User: What surface does this nanobody cover on its target, a DUF473 domain-containing protein from Methanosarcinaceae?

Target: MEYIALTGIADSVIEILKKHELRTLEIRNPQNFFGVLGLNAGDSVLLTSTSLQDLTDGTSGLIAKVIQKEISVHSFVSSNDLYIEERETLSARIQLECRHMARVRSVISNEIGKPVRVDARDISCYEAR

Starting binder: DVQLVESGGGLVQAGGSLGLSCAASGTTYTDTTMGWYRQAPGKQREMVATSSSGGITNYADSAKGRFTISRDNAKNTVYLQMNSLKPEDTAVYYCNYKAEIDDDLSLWYWGQGTQVTVSS

A model of the two together, with the target as the first chain:
């Protein structure tokens, strides 16, 4: 099946999700941010601790269902003796529910500024609690 | 895993005061932000006040001057003192615990919510 992949997700976070708990992740990584923009509620997403650079066939990942997402733009003002500056920061909050594990068969696309897409085979989730 | 226990909600007259508390347990995270969000019927959940483990606080405009957030890091507990309450403050108040994992990722935990009702 084809999935959007979120890469470089800390192993500790993946282990928390495997306990079948609803968790909200706040994602600030630009490549993963574009991945979340391509997701809608009800979609499945692959999460892996493998970096985008190292992503290849045989990479294991967690399949989670997107329960909801929220895109945040935080504006704040900073100033000093010389000027006032407005800044925007972007983050994506995504609420995920663990479903099962998968193994990457191929990387479909990994272009900068676009979602990372993989073809993956679903594997047993009996050990992914 | 992180567990959040909220308390302090209830019914109060307009102009009155309430205190909320939220205790976090099952955590070893050190870079955290705790706070309160609220959701009124038919509205989106909104930030009310936050307090970081480093002592930085933030307030929504609607809370400034009326609400005070404080935090006891030793107890992993955050408190919200709400004064001069108005009917528009009526909402479910959710404790939030945000753990910074790395520069690119945070985990968010939510409490079950406590009802605050302000009658006119």
């Amino acid at each position: 099946m084809e999935y959007i992949a979120l890469t470089g997700i800390a192993d500790s976070v993946i282990e928390i999700l495997k306990k079948h708990e609803l968790r909200t992740l706040e994602i600030r990584n630009p490549q993963n941010f574009f991945g979340v923009l391509g997701l809608n509620a009800g979609d499945s997403v692959l999460l892996t601790s493998t970096s985008l650079q190292d992503l290849t066939d045989g990479t294991s990942g967690l399949i989670a269902k997107v329960i909801q997402k929220e895109i945040s733009v935080h504006s704040f003002v900073s100033s000093n003796d010389l000027y006032i500056e407005e800044r925007e920061t972007l983050s994506a909050r995504i609420q995920l529910e663990c479903r099962h594990m998968a193994r990457v068969r191929s990387v479909i696309s990994n272009e900068i500024g676009k979602p990372v897409r993989v073809d993956a085979r679903d594997i047993s989730c009996y050990e992914a609690r | 895993d992180v567990q959040l226990v909220e308390s302090g909600g209830g019914l109060v007259q307009a102009g009155g005061s309430l205190g909320l508390s939220c205790a976090a347990s099952g955590t070893t995270y050190t870079d955290t932000t705790m706070g309160w969000y609220r959701q009124a019927p038919g509205k989106q959940r909104e930030m009310v006040a936050t307090s970081s483990s480093g002592g930085i606080t933030n307030y929504a405009d609607s809370a400034k001057g009326r609400f005070t957030i404080s935090r006891d890091n030793a107890k992993n507990t955050v408190y919200l003192q709400m004064n001069s309450l108005k009917p528009e403050d009526t909402a479910v108040y959710y404790c939030n615990y945000k753990a910074e994992i790395d520069d690119d990722l945070s985990l968010w935990y939510w409490g079950q919510g406590t009802q605050v009702t302000v009658s006119s």

Model: Its CDR3 loop pairs backbone to backbone with target T24, E26 and R28, and covers hydrophobic V13 and L25 beside them. Numbering is sequential along each chain, not an antibody scheme. Every structure and outcome here is computed, and none is measured.

User: What happens when the binder carries D to G at position 102 and S to D at position 106?

Model: Predicted binding deteriorates sharply. Originally, binder D102 and S106 both hydrogen-bond to target R28, but the mutant cannot be placed reliably. Glycine may loosen CDR3, or aspartate may repel target E26.

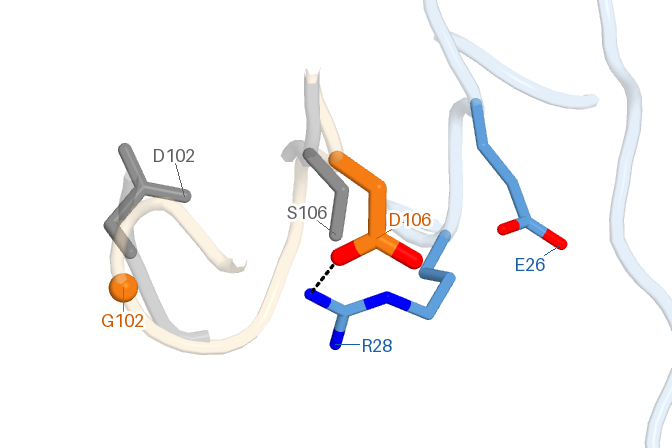
S to D at position 106 and D to G at position 102, with old side chains gray, new ones orange, and target E26 and R28 blue. Each close-up shows one of several predicted models, with close polar atoms joined by dashes; the discussion ignores those that don't recur across predictions.

User: How does K to N at position 98 with L to F at position 107 fare?

Model: It is predicted to fare worse than the start, which remains the current lead. In CDR3, F107 adds target I16 and R23 to its packing, while N98 loses lysine's salt bridge to target E26. Either substitution could be responsible.

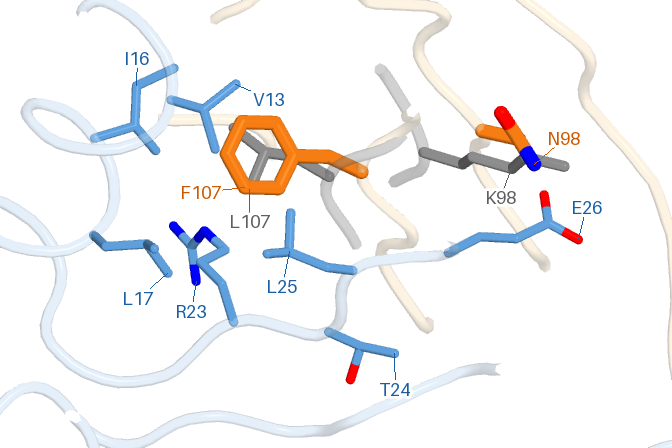
L to F at position 107 and K to N at position 98, with target V13, I16, R23, L25 and E26.

User: Which direction does binding move with S to A at position 106?

Model: Predicted binding stays about flat, and serine is kept. Alanine loses the hydrogen bond to target R28 but retains backbone pairing with E26, suggesting that the hydroxyl is dispensable.

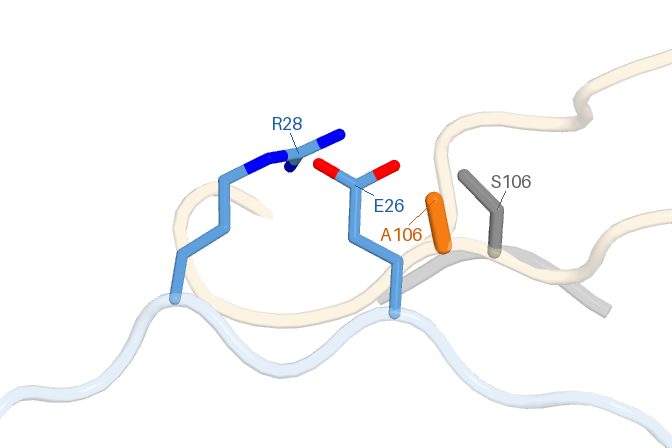
S to A at position 106, with target E26 and R28.

User: Is Y to R at position 109 favourable or unfavourable?

Model: Strongly unfavourable, as modelled. This CDR3 tyrosine rests against target R23. Arginine does too, but brings two positive charges together, and binder L107 loses contact with target V13 and L25. Repulsion plausibly unsettles the loop.

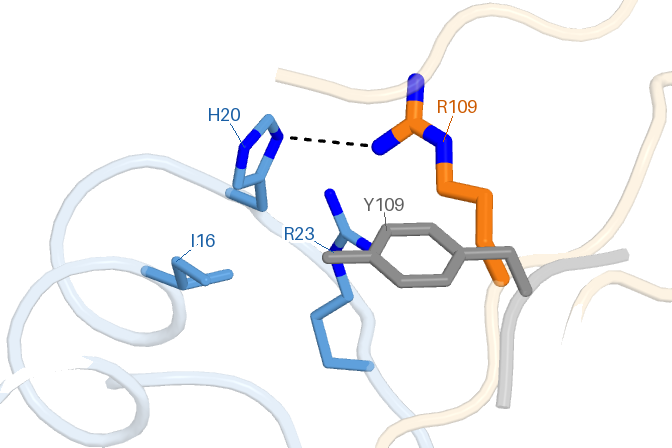
Y to R at position 109, with target I16, H20 and R23.

User: Would binding suffer or benefit from I to S at position 101 and S to E at position 106?

Model: It is expected to suffer badly. Binder I101 normally touches target V13 and S106 pairs with target E26, but no dependable pose emerges. Losing a hydrophobic side chain and placing acid beside acid are both possible causes.

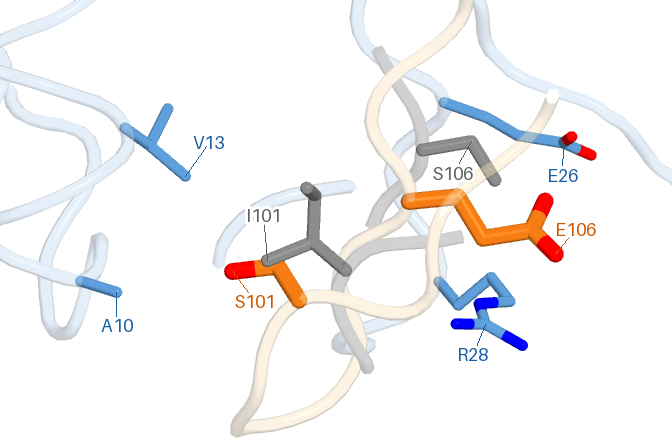
S to E at position 106 and I to S at position 101, with target V13, E26 and R28.

User: Is the mutant with I to L at position 101 and L to M at position 105 tighter or looser?

Model: Looser, by prediction. Binder L101 still touches target V13, but M105 trades V13 for I9, and binder L107 trades it for I16. Even these conservative substitutions appear to weaken the fit around V13.

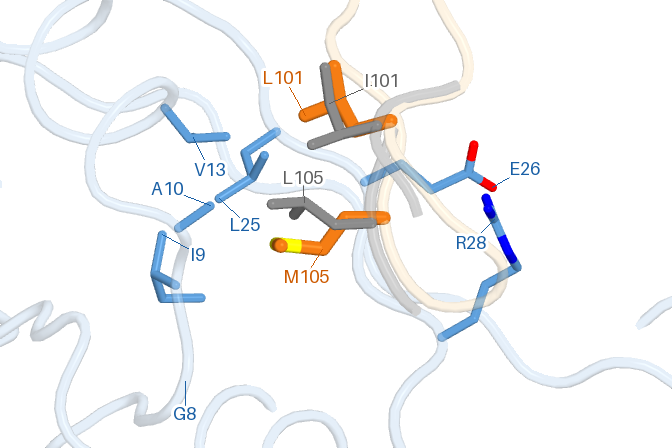
L to M at position 105 and I to L at position 101, with target I9, V13 and L25.

User: What happens with W to I at position 108?

Model: Predicted binding improves, making this the current lead. Isoleucine keeps CDR3's backbone bond to target T24 and its packing against T24, E26 and R93. Tryptophan's hydrogen bond to E26 disappears, and binder K98 now lies near the like-charged target R93, so the contacts do not explain the gain. A beta-branched residue may simply suit strand pairing.

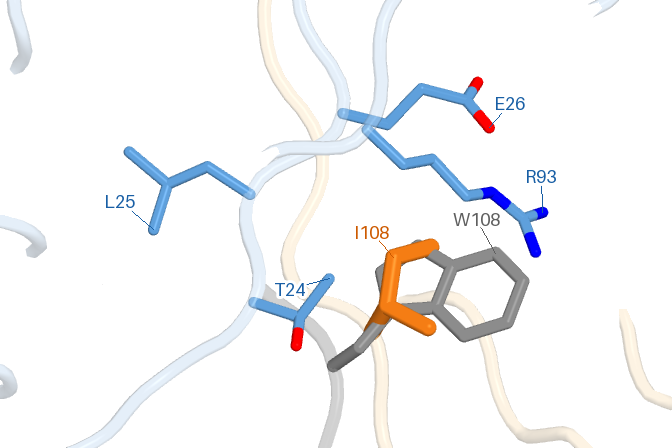
W to I at position 108, with target T24, E26 and R93.

User: How does N to S at position 58 with D to G at position 102 fare against that lead?

Model: Worse, according to the prediction. In CDR2, S58 packs against target F76, which asparagine only grazes, and hydrogen-bonds to S78. However, binder G102 loses the backbone bond to target R28. A more flexible CDR3 may outweigh the added contacts.

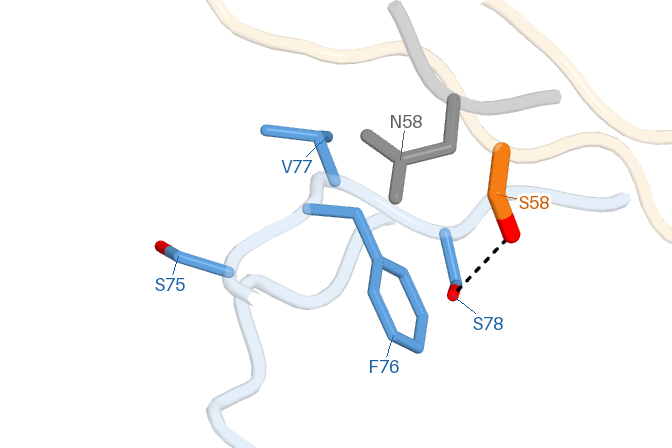
N to S at position 58, with target F76 and S78.

User: Which way does binding move with D to N at position 31, S to T at position 53 and E to Y at position 100?

Model: Upward in the prediction, and all three join the current lead. Binder E100's salt bridge to target R28 gives way to a tyrosine that packs against R28 and F76 and hydrogen-bonds to the V77 backbone. An aromatic ring suits these flat side chains. Binder N31 in CDR1 and T53 in CDR2 make no lasting contact, though their contribution cannot be excluded.

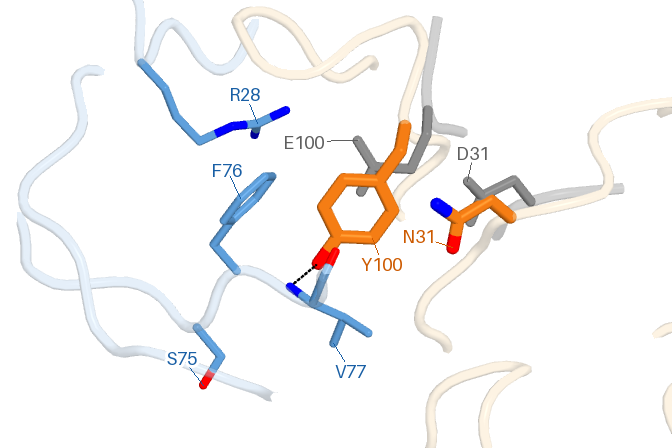
E to Y at position 100 and D to N at position 31, with target R28, F76 and V77.

User: Is G to Y at position 54 with K to S at position 98 favourable or unfavourable?

Model: Favourable, as computed, and both are carried forward. Where glycine scarcely reaches the target, Y54 in CDR2 covers V77, S79 and I84, and binder N31 now hydrogen-bonds to V77 and S79. Binder S98 gives up the salt bridge to target E26, but also removes a positive charge near R93. Added packing and reduced repulsion could both help.

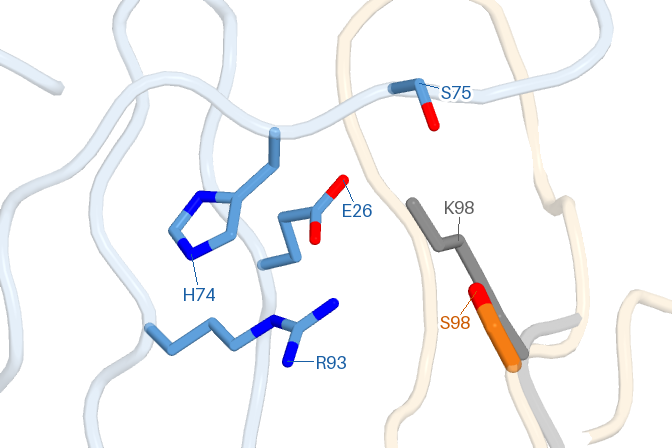
K to S at position 98, with target E26, S75 and R93.

User: Would binding suffer or benefit from I to N at position 56 and S to R at position 106?

Model: It is predicted to suffer greatly. In CDR2, N56 loses isoleucine's packing against target V77 and E86, while binder R106 puts positive charge beside target R28. The nanobody shifts, and its N31 loses both hydrogen bonds. Lost packing and repulsion may each contribute.

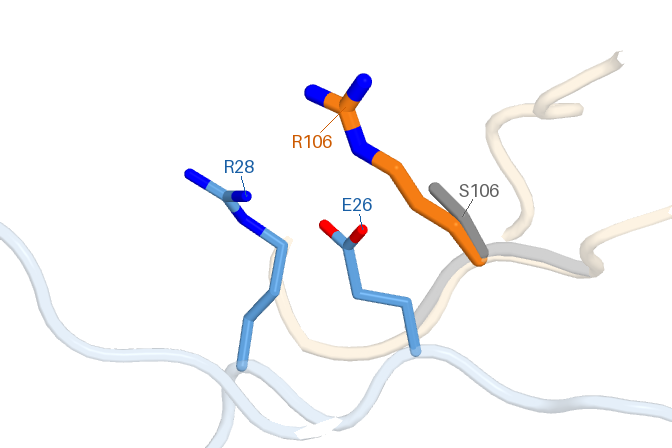
S to R at position 106, with target E26 and R28.

User: Is binding tighter or looser with Y to H at position 100, I to V at position 101 and Y to W at position 109?

Model: Looser, as modelled. Binder H100 retains target F76 and V77 but loses S78, while V101 and W109 keep their respective target partners, V13 and R23. The two smaller side chains may fill the interface less well, though the contacts change little.

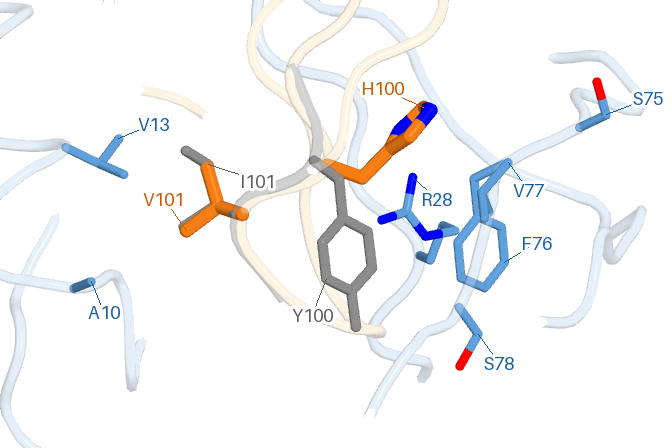
Y to H at position 100 and I to V at position 101, with target V13, F76, V77 and S78.

User: What happens with Y to A at position 54 and Y to D at position 100?

Model: Predicted binding deteriorates steeply. Both rings' packing across target F76 to S79 and I84 vanishes, along with binder N31's hydrogen bonds. Alanine and aspartate seem too small to cover this patch.

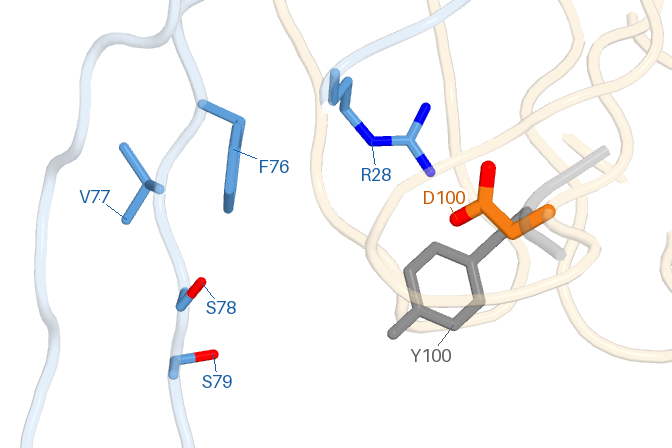
Y to D at position 100, with target R28, F76, V77 and S78.

User: How does N to Y at position 31 with D to E at position 104 fare?

Model: Far worse, by prediction. In CDR3, E104 preserves aspartate's contacts with target R28 and N29. Binder Y31 still bonds to target S79 but no longer to the V77 backbone, and binder Y54, I56 and Y100 each lose some packing. The extra ring may crowd its neighbours.

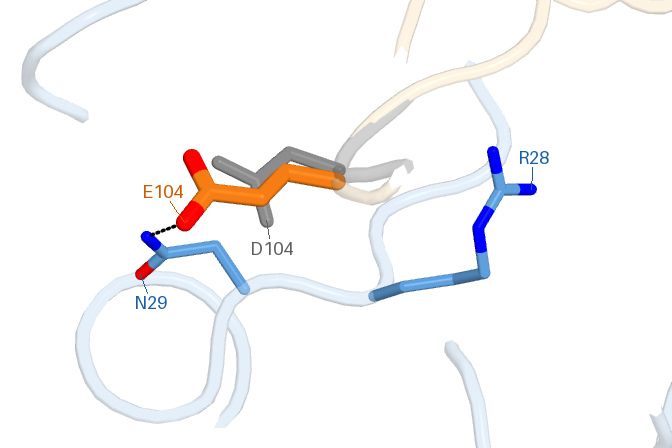
D to E at position 104, with target R28 and N29.

User: Which direction does binding move with S to P at position 52, D to G at position 103 and L to F at position 105?

Model: Sharply downward, as computed. Binder G103 loses a salt bridge to target R87 and a hydrogen bond to S78. Binder F105 leaves target V13 for G8, I9 and I27. In CDR2, P52 gains packing against target V77 as binder I56 loses it. Any of the three could disturb the fit.

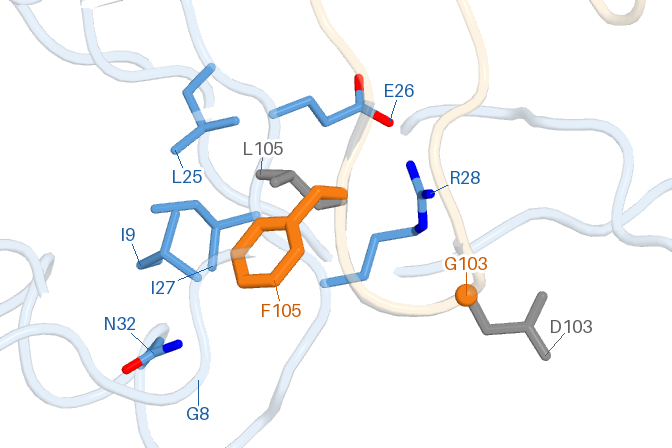
L to F at position 105 and D to G at position 103, with target G8, I9, L25, I27 and R28.

User: Are Y to S at position 29, Y to N at position 100 and D to T at position 104 together favourable or unfavourable?

Model: They are predicted to be very unfavourable. Binder N100 loses tyrosine's packing across target F76 to S78, T104 loses its hydrogen bonds to target N29, and the pose moves. Binder Y29 in CDR1 only brushes target I16 beforehand, so the CDR3 losses seem the likelier cause.

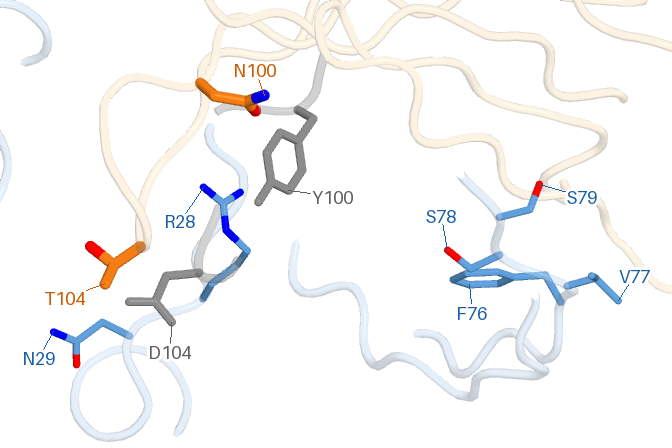
D to T at position 104 and Y to N at position 100, with target R28, N29, F76 and V77.

User: Would binding suffer or benefit from Y to N at position 54 and Y to H at position 100?

Model: It is expected to suffer severely. Binder N54 loses hold of target V77, S79 and I84, H100 merely grazes target R28, and the nanobody repositions. Histidine keeps some packing in the earlier mutant that retains Y54, suggesting that the two positions support each other.

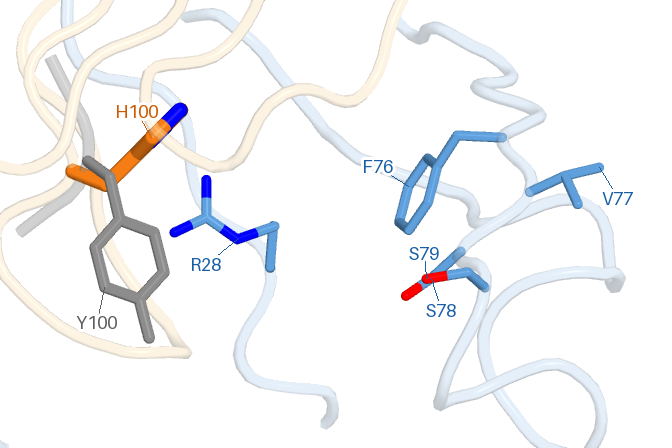
Y to H at position 100, with target R28, F76, V77 and S78.

User: Is binding tighter or looser with S to G at position 52, N to T at position 58 and L to E at position 105?

Model: Much looser in the prediction, with no trustworthy pose. In the current lead, binder S52 grazes target V77, N58 hydrogen-bonds to target E86, and L105 sits against target V13 and L25. Burying a charge in leucine's place is probably costly, although that substitution is not isolated.

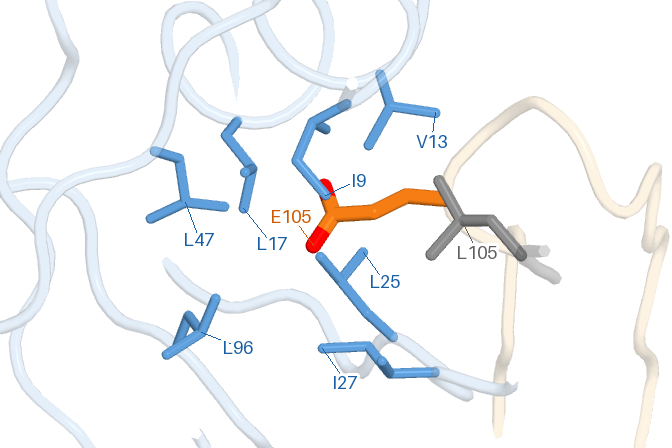
L to E at position 105, overlaid on the earlier design's pose, with target I9, V13, L25 and I27.

User: Which design is best overall?

Model: It combines D to N at position 31, S to T at position 53, G to Y at position 54, K to S at position 98, E to Y at position 100 and W to I at position 108. It is predicted to bind far better than the start, with a confidently modelled interface.

Final binder: DVQLVESGGGLVQAGGSLGLSCAASGTTYTNTTMGWYRQAPGKQREMVATSSTYGITNYADSAKGRFTISRDNAKNTVYLQMNSLKPEDTAVYYCNYSAYIDDDLSLIYWGQGTQVTVSS

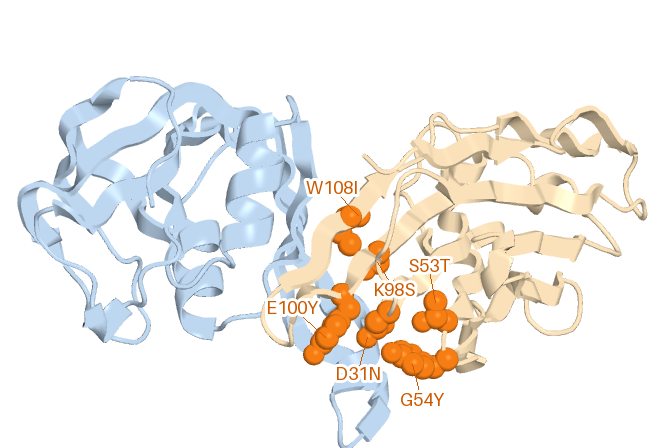
The whole final complex, with the target pale blue, the binder pale orange and side chains that differ from the start as orange spheres.

User: What does this target want from a binder?

Model: The predictions favour a CDR3 whose positions 104, 106 and 108 pair with the target backbone between T24 and N29, with small serine or alanine at 106 and isoleucine over tryptophan at 108. Aliphatic binder I101, L105 and L107 cover target V13, Y109 rests against target R23, and acidic D103 meets target R87.

They also favour covering the target patch from F76 to S79, with I84 and E86, using binder tyrosines at 54 and 100, hydrophobic I56 and hydrogen-bonding N31.

They disfavour arginine at binder position 109. Less certainly, because these substitutions come in combinations, they disfavour charge at 105 or 106, glycine at 102 or 103, bulk at 31, and smaller replacements for the tyrosines at 54 and 100.